# Tuning a minibinder against the ribonuclease VapC

The target, bacterial ribonuclease VapC: MRLLDVNVLVALAWPNHIHHRRADAWFRSIRQTGWATCPVTESGFVRISSNAKALDDALMPQEARVLLRRVRDMPGHVFWSDDVSPAAPRESASAESAFAKVVGYRQFTDAHLLTLAMDRGGRLATFDEGVAQLTPPGASDAVEVIP

The starting minibinder, 87 residues long: SRAEARKRLAEVLAKAADKKTVERLERILREKFDPAELFRELQELYRKEGKERTIEIIRLLMEIYPDNPEVVAVLFSAFIEIEYIGD

Backbone model:
């Protein structure tokens, strides 16, 4: 089961996205195993989808909400509730959590999503190879970088 | 460019086997746009012409009408339906 980060969701939903064909090919190979969204990724999706600085064909906010509903209708979708906190103590059998690997303020969302995916026994799917730097020892397969 | 997309769209539509669906689509886009009617015609085009051609038409329409939010919203809904749900 994979948690899809925001950029993967956008790439799937925007047919003219530069990474659309990569996302589509990969998604078809994995969707039978189930895939997830969570409050952070769904909020990020509607924010990016309605941001004219991010997308030439950005939607009005209410239209972005409708598009999210259609994305949630795609086969294999599961919604994950989210109880992850960056203040939570380490409880992993490994010596460190993904939050312990954060060195810059821009990595906190990635660490959050990675922690949620690991807590659910799944993987975080992303285009960003740099997210793998957040994996705790013994969890090298917790980040799936889309080829 | 928009001009290249319009030329490409004209080429794709000229090859369509179901001319009645093409004529209805062209009318919808030319007249006062009705989102529900456009969605239905894209679904009909999918049924008659197949996924690949219909997705190409959707992509081209997104390039031609990027500044019309209602058209763009219908095109995204049709794209998700055809590409992922109808499989």

The site on VapC is built from helices and their adjoining loops. It includes a largely nonpolar stretch from L12 to P15, further hydrophobic side chains at F27, L59, V66, L67 and M74, and charged ones such as D24, R28, D57, E63 and R70.

All structures and effects described here are computational predictions, assessed at the interface rather than measured. The starting binder, our first lead, has no reliably modelled position on the target.

## F79V and Y84F

This candidate carries F79V and Y84F in binder helix 5, and is predicted to bind more weakly than the start. One substitution trades a ring for a small branched side chain, and the other removes a hydroxyl. Neither design docks convincingly, so contacts cannot explain the difference.

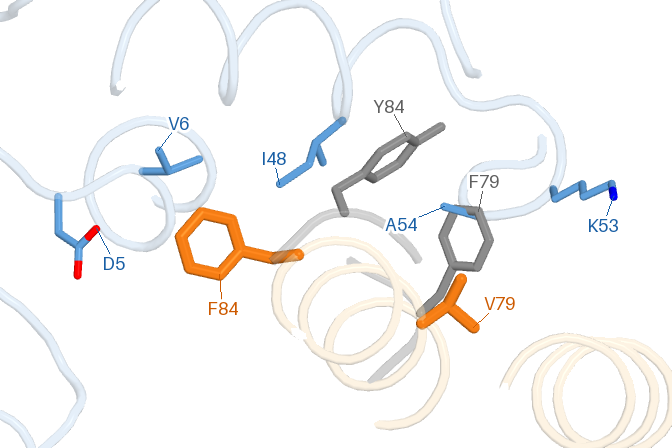
Y84F and F79V near target D5, V6, I48, K53 and A54, with the old binder superposed on the new pose; old side chains are gray, new ones orange and target residues blue. Here and below, any dashes link polar atoms that lie close in one sampled model; only those that persist from model to model count as bonds in the text.

## F79I and Y84H

Substituting F79I and Y84H at the same positions lowers the predicted affinity. Isoleucine keeps position 79 hydrophobic, while histidine puts a smaller, more polar ring at 84. Again there is no trustworthy complex to interpret.

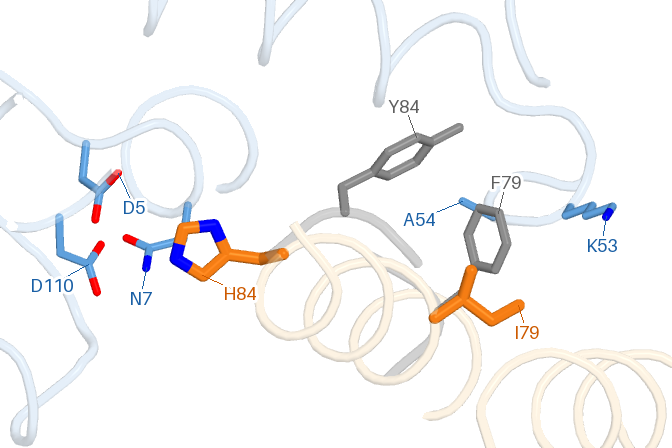
Y84H and F79I near target D5, N7, K53, A54 and D110, with the old binder superposed on the new pose.

## R59E and E70M

With R59E in helix 4 and E70M in helix 5, the modelled complex is likely looser than the starting one. The pair reverses one charge and removes another, but the binder's placement stays uncertain, and the start remains the lead.

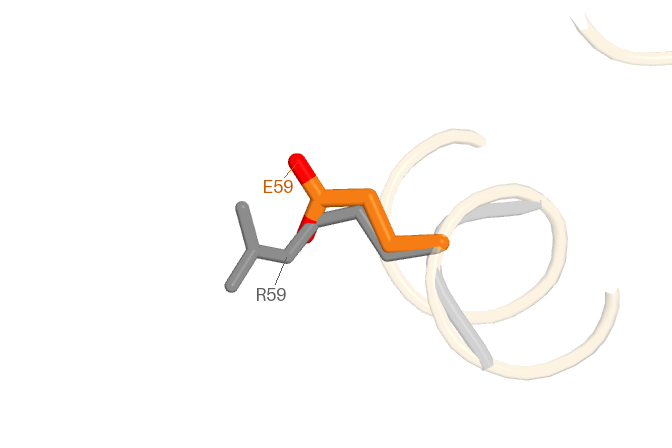
R59E, with the old binder superposed on the new pose and no target residue close enough to draw.

## M62L and I80V

Built from the start, the candidate with M62L and I80V is predicted to be a far stronger binder. A well-defined complex now appears. Binder V80 rests against target A13, R70 and M74, while L62, in helix 4, grazes target P15 and N16. The shorter side chains may let the helices seat properly, though their contributions cannot be separated. This becomes the current lead.

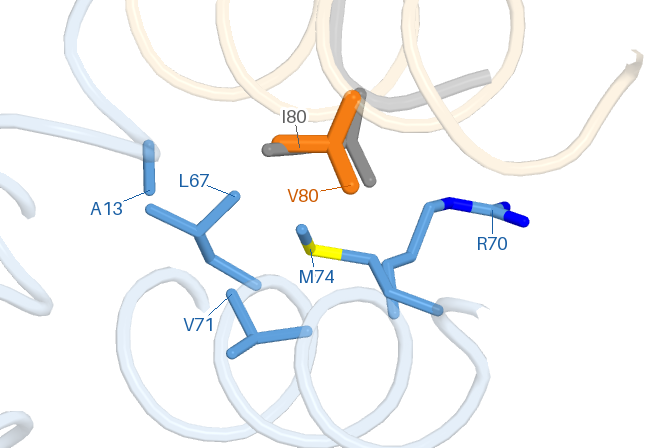
I80V among target A13, L67, R70, V71 and M74.

## L62I and Y84K

The L62I and Y84K candidate is expected to bind much worse than the current lead, and its docking becomes unreliable. In the lead, L62 makes only glancing contact, whereas Y84 lies against target F27 and M74 and hydrogen-bonds to D24. Lysine cannot supply that flat aromatic surface, which makes it the likelier culprit, although isoleucine's branching could also disturb helix 4.

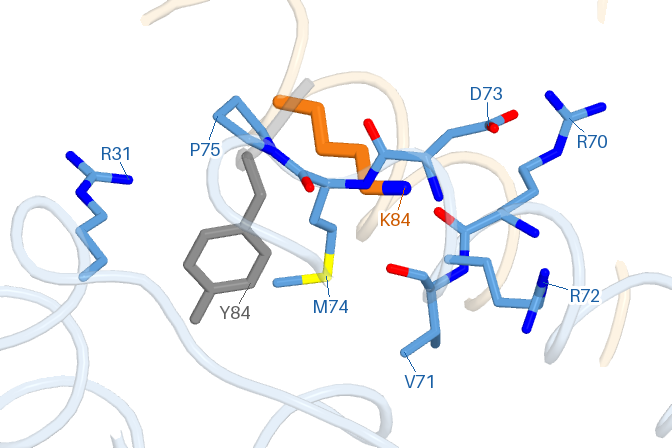
Y84K near target R31, R70, M74 and P75, with the variant superposed on the earlier pose.

## P69S and E83R

P69S and E83R, both in helix 5, give a complex predicted to be tighter. Where proline only brushed target A58, L59 and E63, serine hydrogen-bonds to E63. Binder E83 formed a salt bridge with target R28 but sat near the like-charged D24; arginine reverses this, pairing with D24 and facing R28. Either new polar interaction could outweigh the contact lost between binder I85 and target R70. Both substitutions are carried forward.

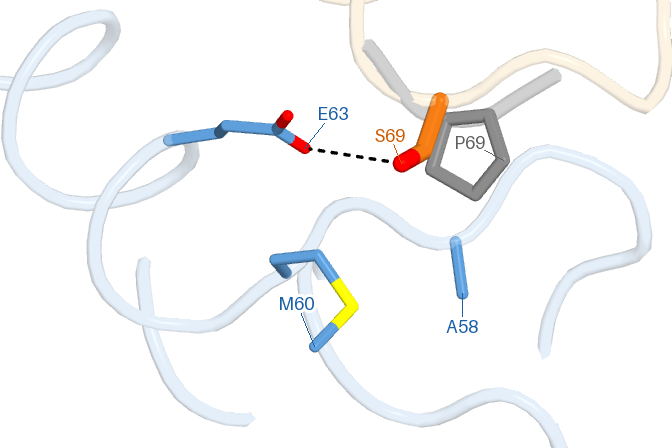
P69S beside target A58, M60 and E63.

## A73L and V80I

Adding A73L and V80I leaves predicted binding about where it was. Binder A73 touched only target E63, and leucine also reaches L59, V66 and L67. I80 meets the same neighbours as valine. Elsewhere, binder R83 gains contact with target R28, but F76 loses N16 and L59, and Y84 loses L12. The gains and losses may cancel, and the lead is unchanged.

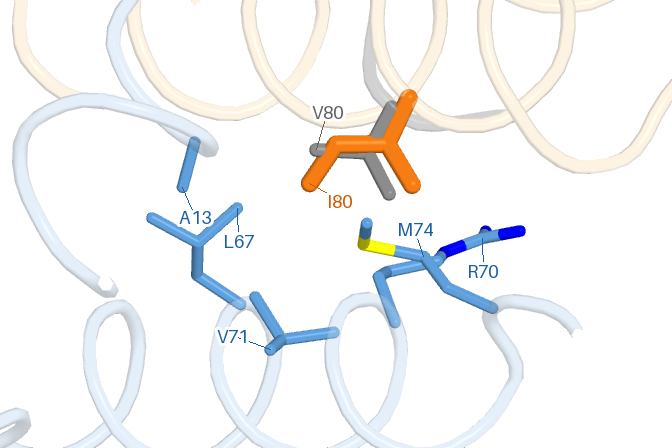
V80I among target A13, L67, R70, V71 and M74.

## E70Q and Y84E

The candidate bearing E70Q and Y84E is modelled as a much weaker binder, with no dependable placement. Binder E70 had merely skimmed target E63, but Y84 was nestled against L12, F27 and M74. Glutamate would put a charge on that hydrophobic patch, close to the acidic D24, so I suspect position 84.

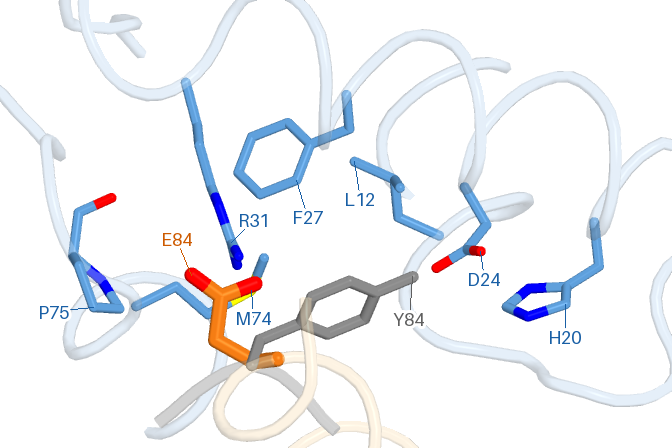
Y84E near target L12, D24, F27 and M74, with the variant superposed on the earlier pose.

## R59P and E70D

With R59P and E70D, predicted affinity falls sharply. Binder R59, although near target R21, lay against P15 and hydrogen-bonded to its backbone. Proline keeps only a faint touch there and is also likely to distort helix 4. Meanwhile, binder D70 puts its negative charge close to target E63. Both plausibly hurt.

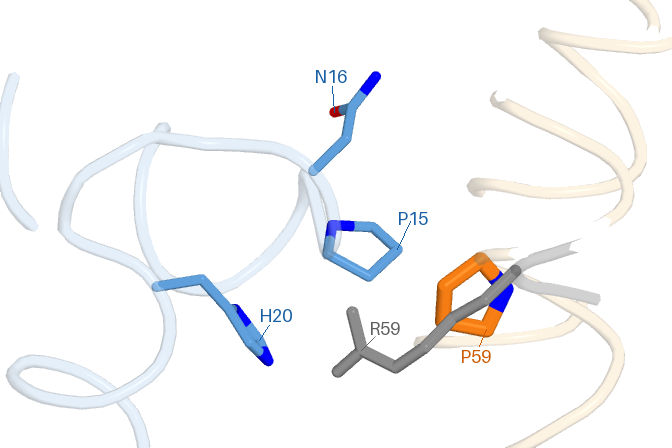
R59P beside target P15, N16 and H20.

## F76W and R83D

The complex carrying F76W and R83D is predicted to be far looser, and its geometry is no longer clear. Binder F76 sat among target W14, P15, N16, L59 and L67, where tryptophan may be too bulky. Aspartate at 83 would also replace the salt bridge to target D24 with two facing acids.

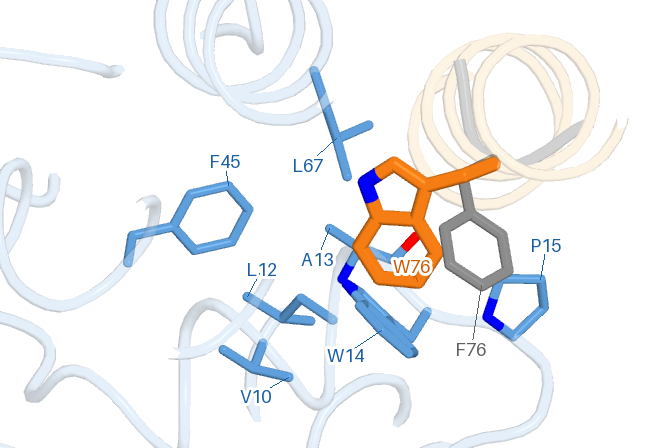
F76W near target A13, W14, P15 and L67, with the variant superposed on the earlier pose.

## A73L, S77L and I85M

This candidate combines A73L, S77L and I85M, and is predicted to bind more strongly than the current lead. Binder L73 extends beyond target E63 to L59 and V66. Serine at 77 touched only target R70, and leucine adds V66 and L67. M85 keeps isoleucine's contacts with target D73 and M74 and also reaches R70.

Binder R59 and P66 pick up target N16 and D57, respectively, while F39, F76 and V80 each give up some packing. Fuller coverage of the target's hydrophobic surface probably explains the gain, though A73L brought no net benefit when paired with V80I. All three enter the lead.

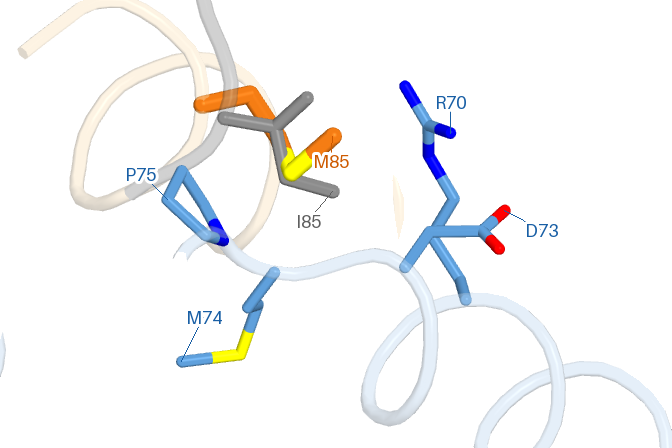
I85M beside target R70, D73, M74 and P75.

## R59F and M85E

R59F and M85E are expected to weaken binding greatly. Phenylalanine still touches target P15, but the hydrogen bonds to P15 and N16 disappear. Binder E85 gains a salt bridge with target R70 at the expense of methionine's packing. Binder L73 and V80 gain contacts, while L62, P66 and F76 lose some. The new ion pair apparently cannot cover the losses.

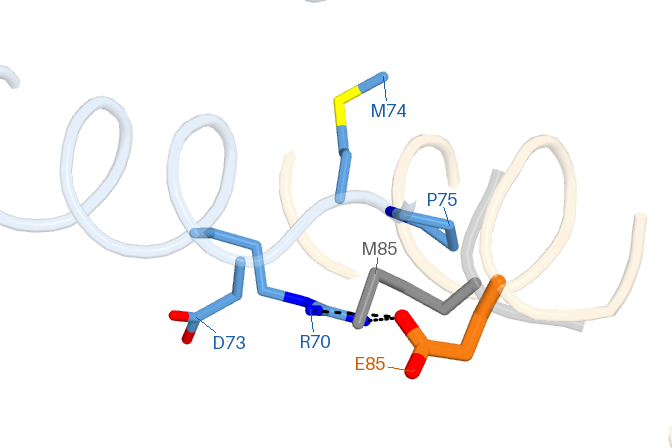
M85E beside target R70, D73, M74 and P75.

## K51R and M85K

With K51R and M85K, the modelled complex is looser. Binder K51, in helix 4, sat near the like-charged target R28, and arginine makes no lasting contact. K85 abandons target R70, D73 and M74 and just grazes P75, although binder V80 regains R70. As with glutamate, a charge at 85 seems a poor exchange for methionine.

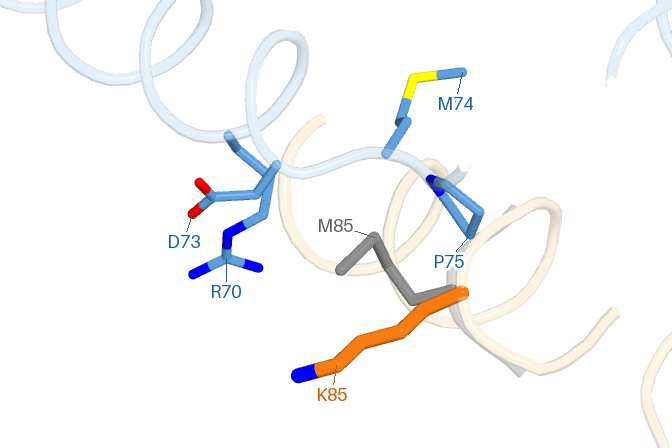
M85K near target R70, D73, M74 and P75.

## D67P and E70H

The candidate with D67P and E70H is predicted to be much the weaker binder. Binder position 67, in the loop before helix 5, loses its light touch on target D56, while H70 gains a hydrogen bond to E63. Farther away, binder R59 loses its hydrogen bonds to target P15 and N16 and approaches R21. Perhaps proline reshapes the loop and shifts helix 4.

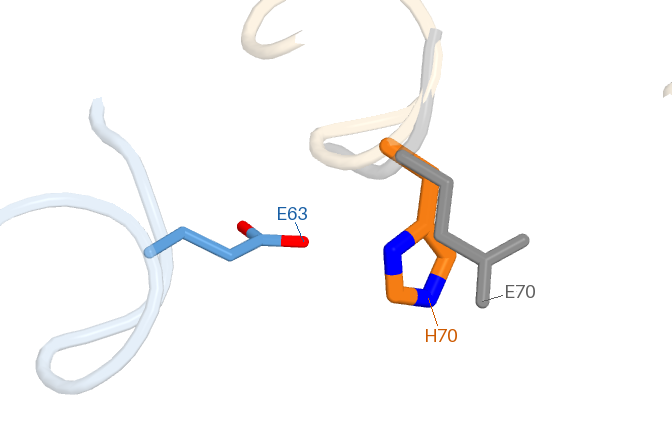
E70H beside target E63.

## R59E, L77V and Y84E

Together, R59E, L77V and Y84E make predicted binding far worse and leave the docking unresolved. Binder R59 had engaged target P15 and N16, and L77 had covered V66, L67 and R70. Y84, besides its hydrophobic packing, had hydrogen-bonded to target L12, D24 and R31. With all these anchors altered at once, none can be singled out.

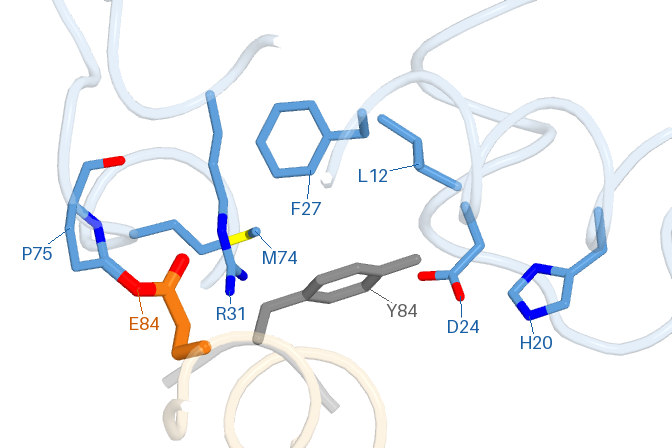
Y84E near target L12, D24, F27, R31 and M74.

## E70D and R83I

The complex bearing E70D and R83I is computed to be much looser, with no settled orientation. Isoleucine cannot reproduce binder R83's salt bridge to target D24, and relieving the repulsion from R28 apparently does not compensate. However, E70D has already featured in one large loss, so the shorter acid may share responsibility despite E70's marginal contact.

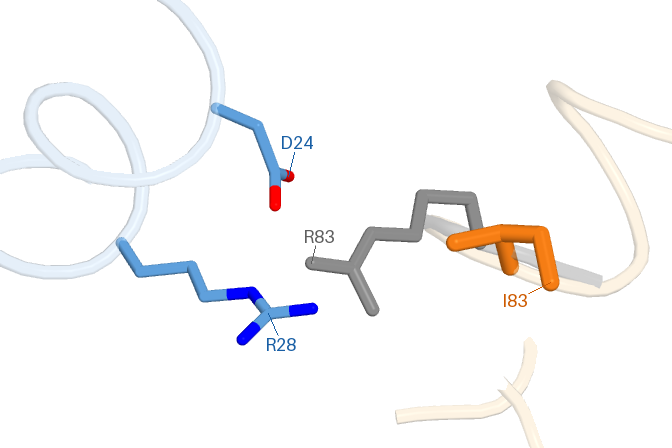
R83I near target D24 and R28.

## L73A and F76Y

Made from the current lead, the L73A and F76Y candidate is predicted to be far weaker. Alanine retreats from target L59 and V66, keeping only E63. Tyrosine gains target A13 and a hydrogen bond to D57, but loses L59, as does binder V72. Binder P66 and M85 also shed contacts, while V80 gains some. Uncovering target L59 is a plausible cost.

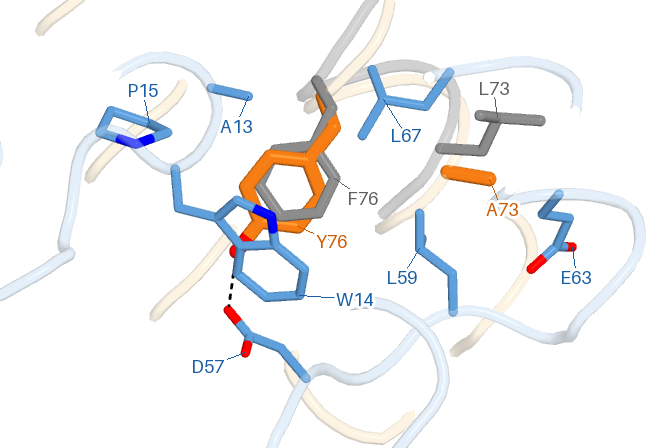
F76Y and L73A among target W14, P15, D57, L59, E63 and L67.

## F76A and F79H

F76A with F79H improves predicted binding. Binder A76 keeps target L67 but gives up the ring's contacts with W14, P15, D57 and L59. H79 retains F79's packing against target A13 and P15, loses H20, and adds a hydrogen bond to the A13 backbone.

Binder V72 now reaches target W14, and V80 regains A13 and R70, although R59 loses its hydrogen bonds. Removing the bulky ring may let helix 5 settle closer, but histidine could equally be responsible. The pair is carried forward.

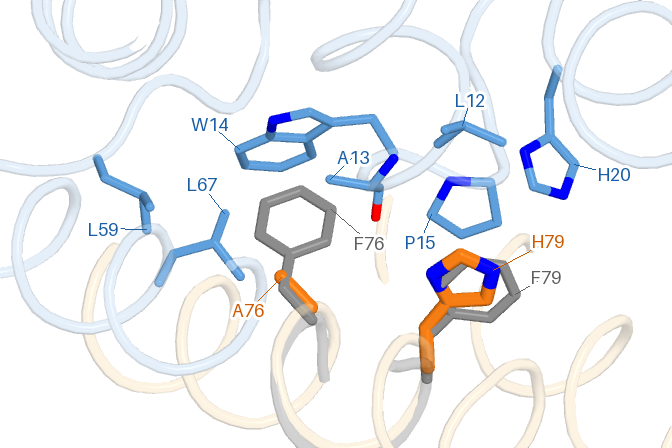
F76A and F79H among target A13, W14, P15, H20, L59 and L67.

## L61A and V72K

With L61A and V72K, the modelled complex is likely looser than the current lead's. Binder position 61 makes no persistent target contact either way. K72 forms a salt bridge with target D57 and hydrogen-bonds to the D56 backbone, but surrenders valine's packing against W14 and L59. Smaller contacts shift in both directions. The nonpolar fit may be worth more, though L61A could also loosen the binder's own fold.

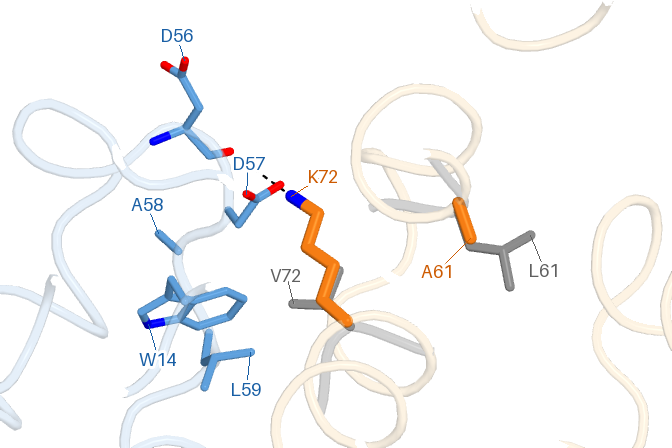
V72K and L61A near target W14, D56, D57, A58 and L59.

## The resulting design

The best design is the lead reached with F76A and F79H, which also carries M62L, P69S, A73L, S77L, I80V, E83R and I85M. Its interface is confidently modelled, and it is predicted to bind far better than the start.

Its sequence: SRAEARKRLAEVLAKAADKKTVERLERILREKFDPAELFRELQELYRKEGKERTIEIIRLLLEIYPDNSEVVLVLALAHVEIRYMGD

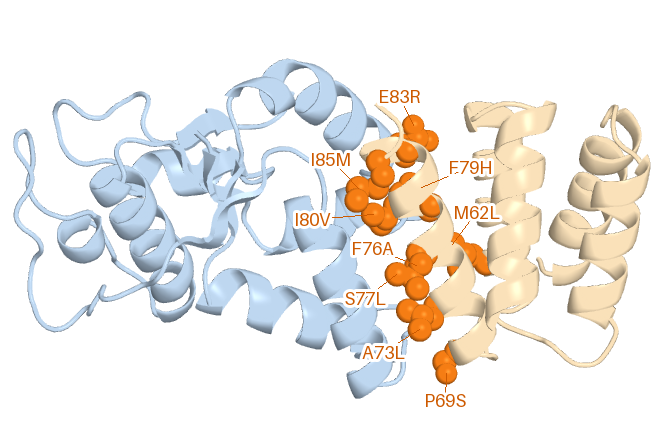
The whole final complex, with the target pale blue, the binder pale orange and side chains that differ from the start as orange spheres.

## What VapC wants from a binder

The predictions favor a helix presenting a mostly hydrophobic face, here binder helix 5. Valine at 72 and leucines at 73 and 77 cover target W14, L59, V66 and L67. Alanine suffices at 76 when paired with H79, and valine at 80 fits against target A13, R70 and M74. Tyrosine at 84 and methionine at 85 continue the face across target L12, F27 and M74. From helix 4, R59 and L62 rest on target P15.

Favored polar groups have specific partners: binder S69 with target E63, H79 with the A13 backbone, E81 with R70, and R83 with D24 and H20.

The models argue against charges at 72, 84 and 85, even where a salt bridge forms, and against larger rings at 76, proline at 59 or 67, and giving up R59 or R83. Every candidate that changes E70 also fares worse, which its slight contact does not readily explain. Because all these substitutions come in combinations, each single-position preference remains an inference.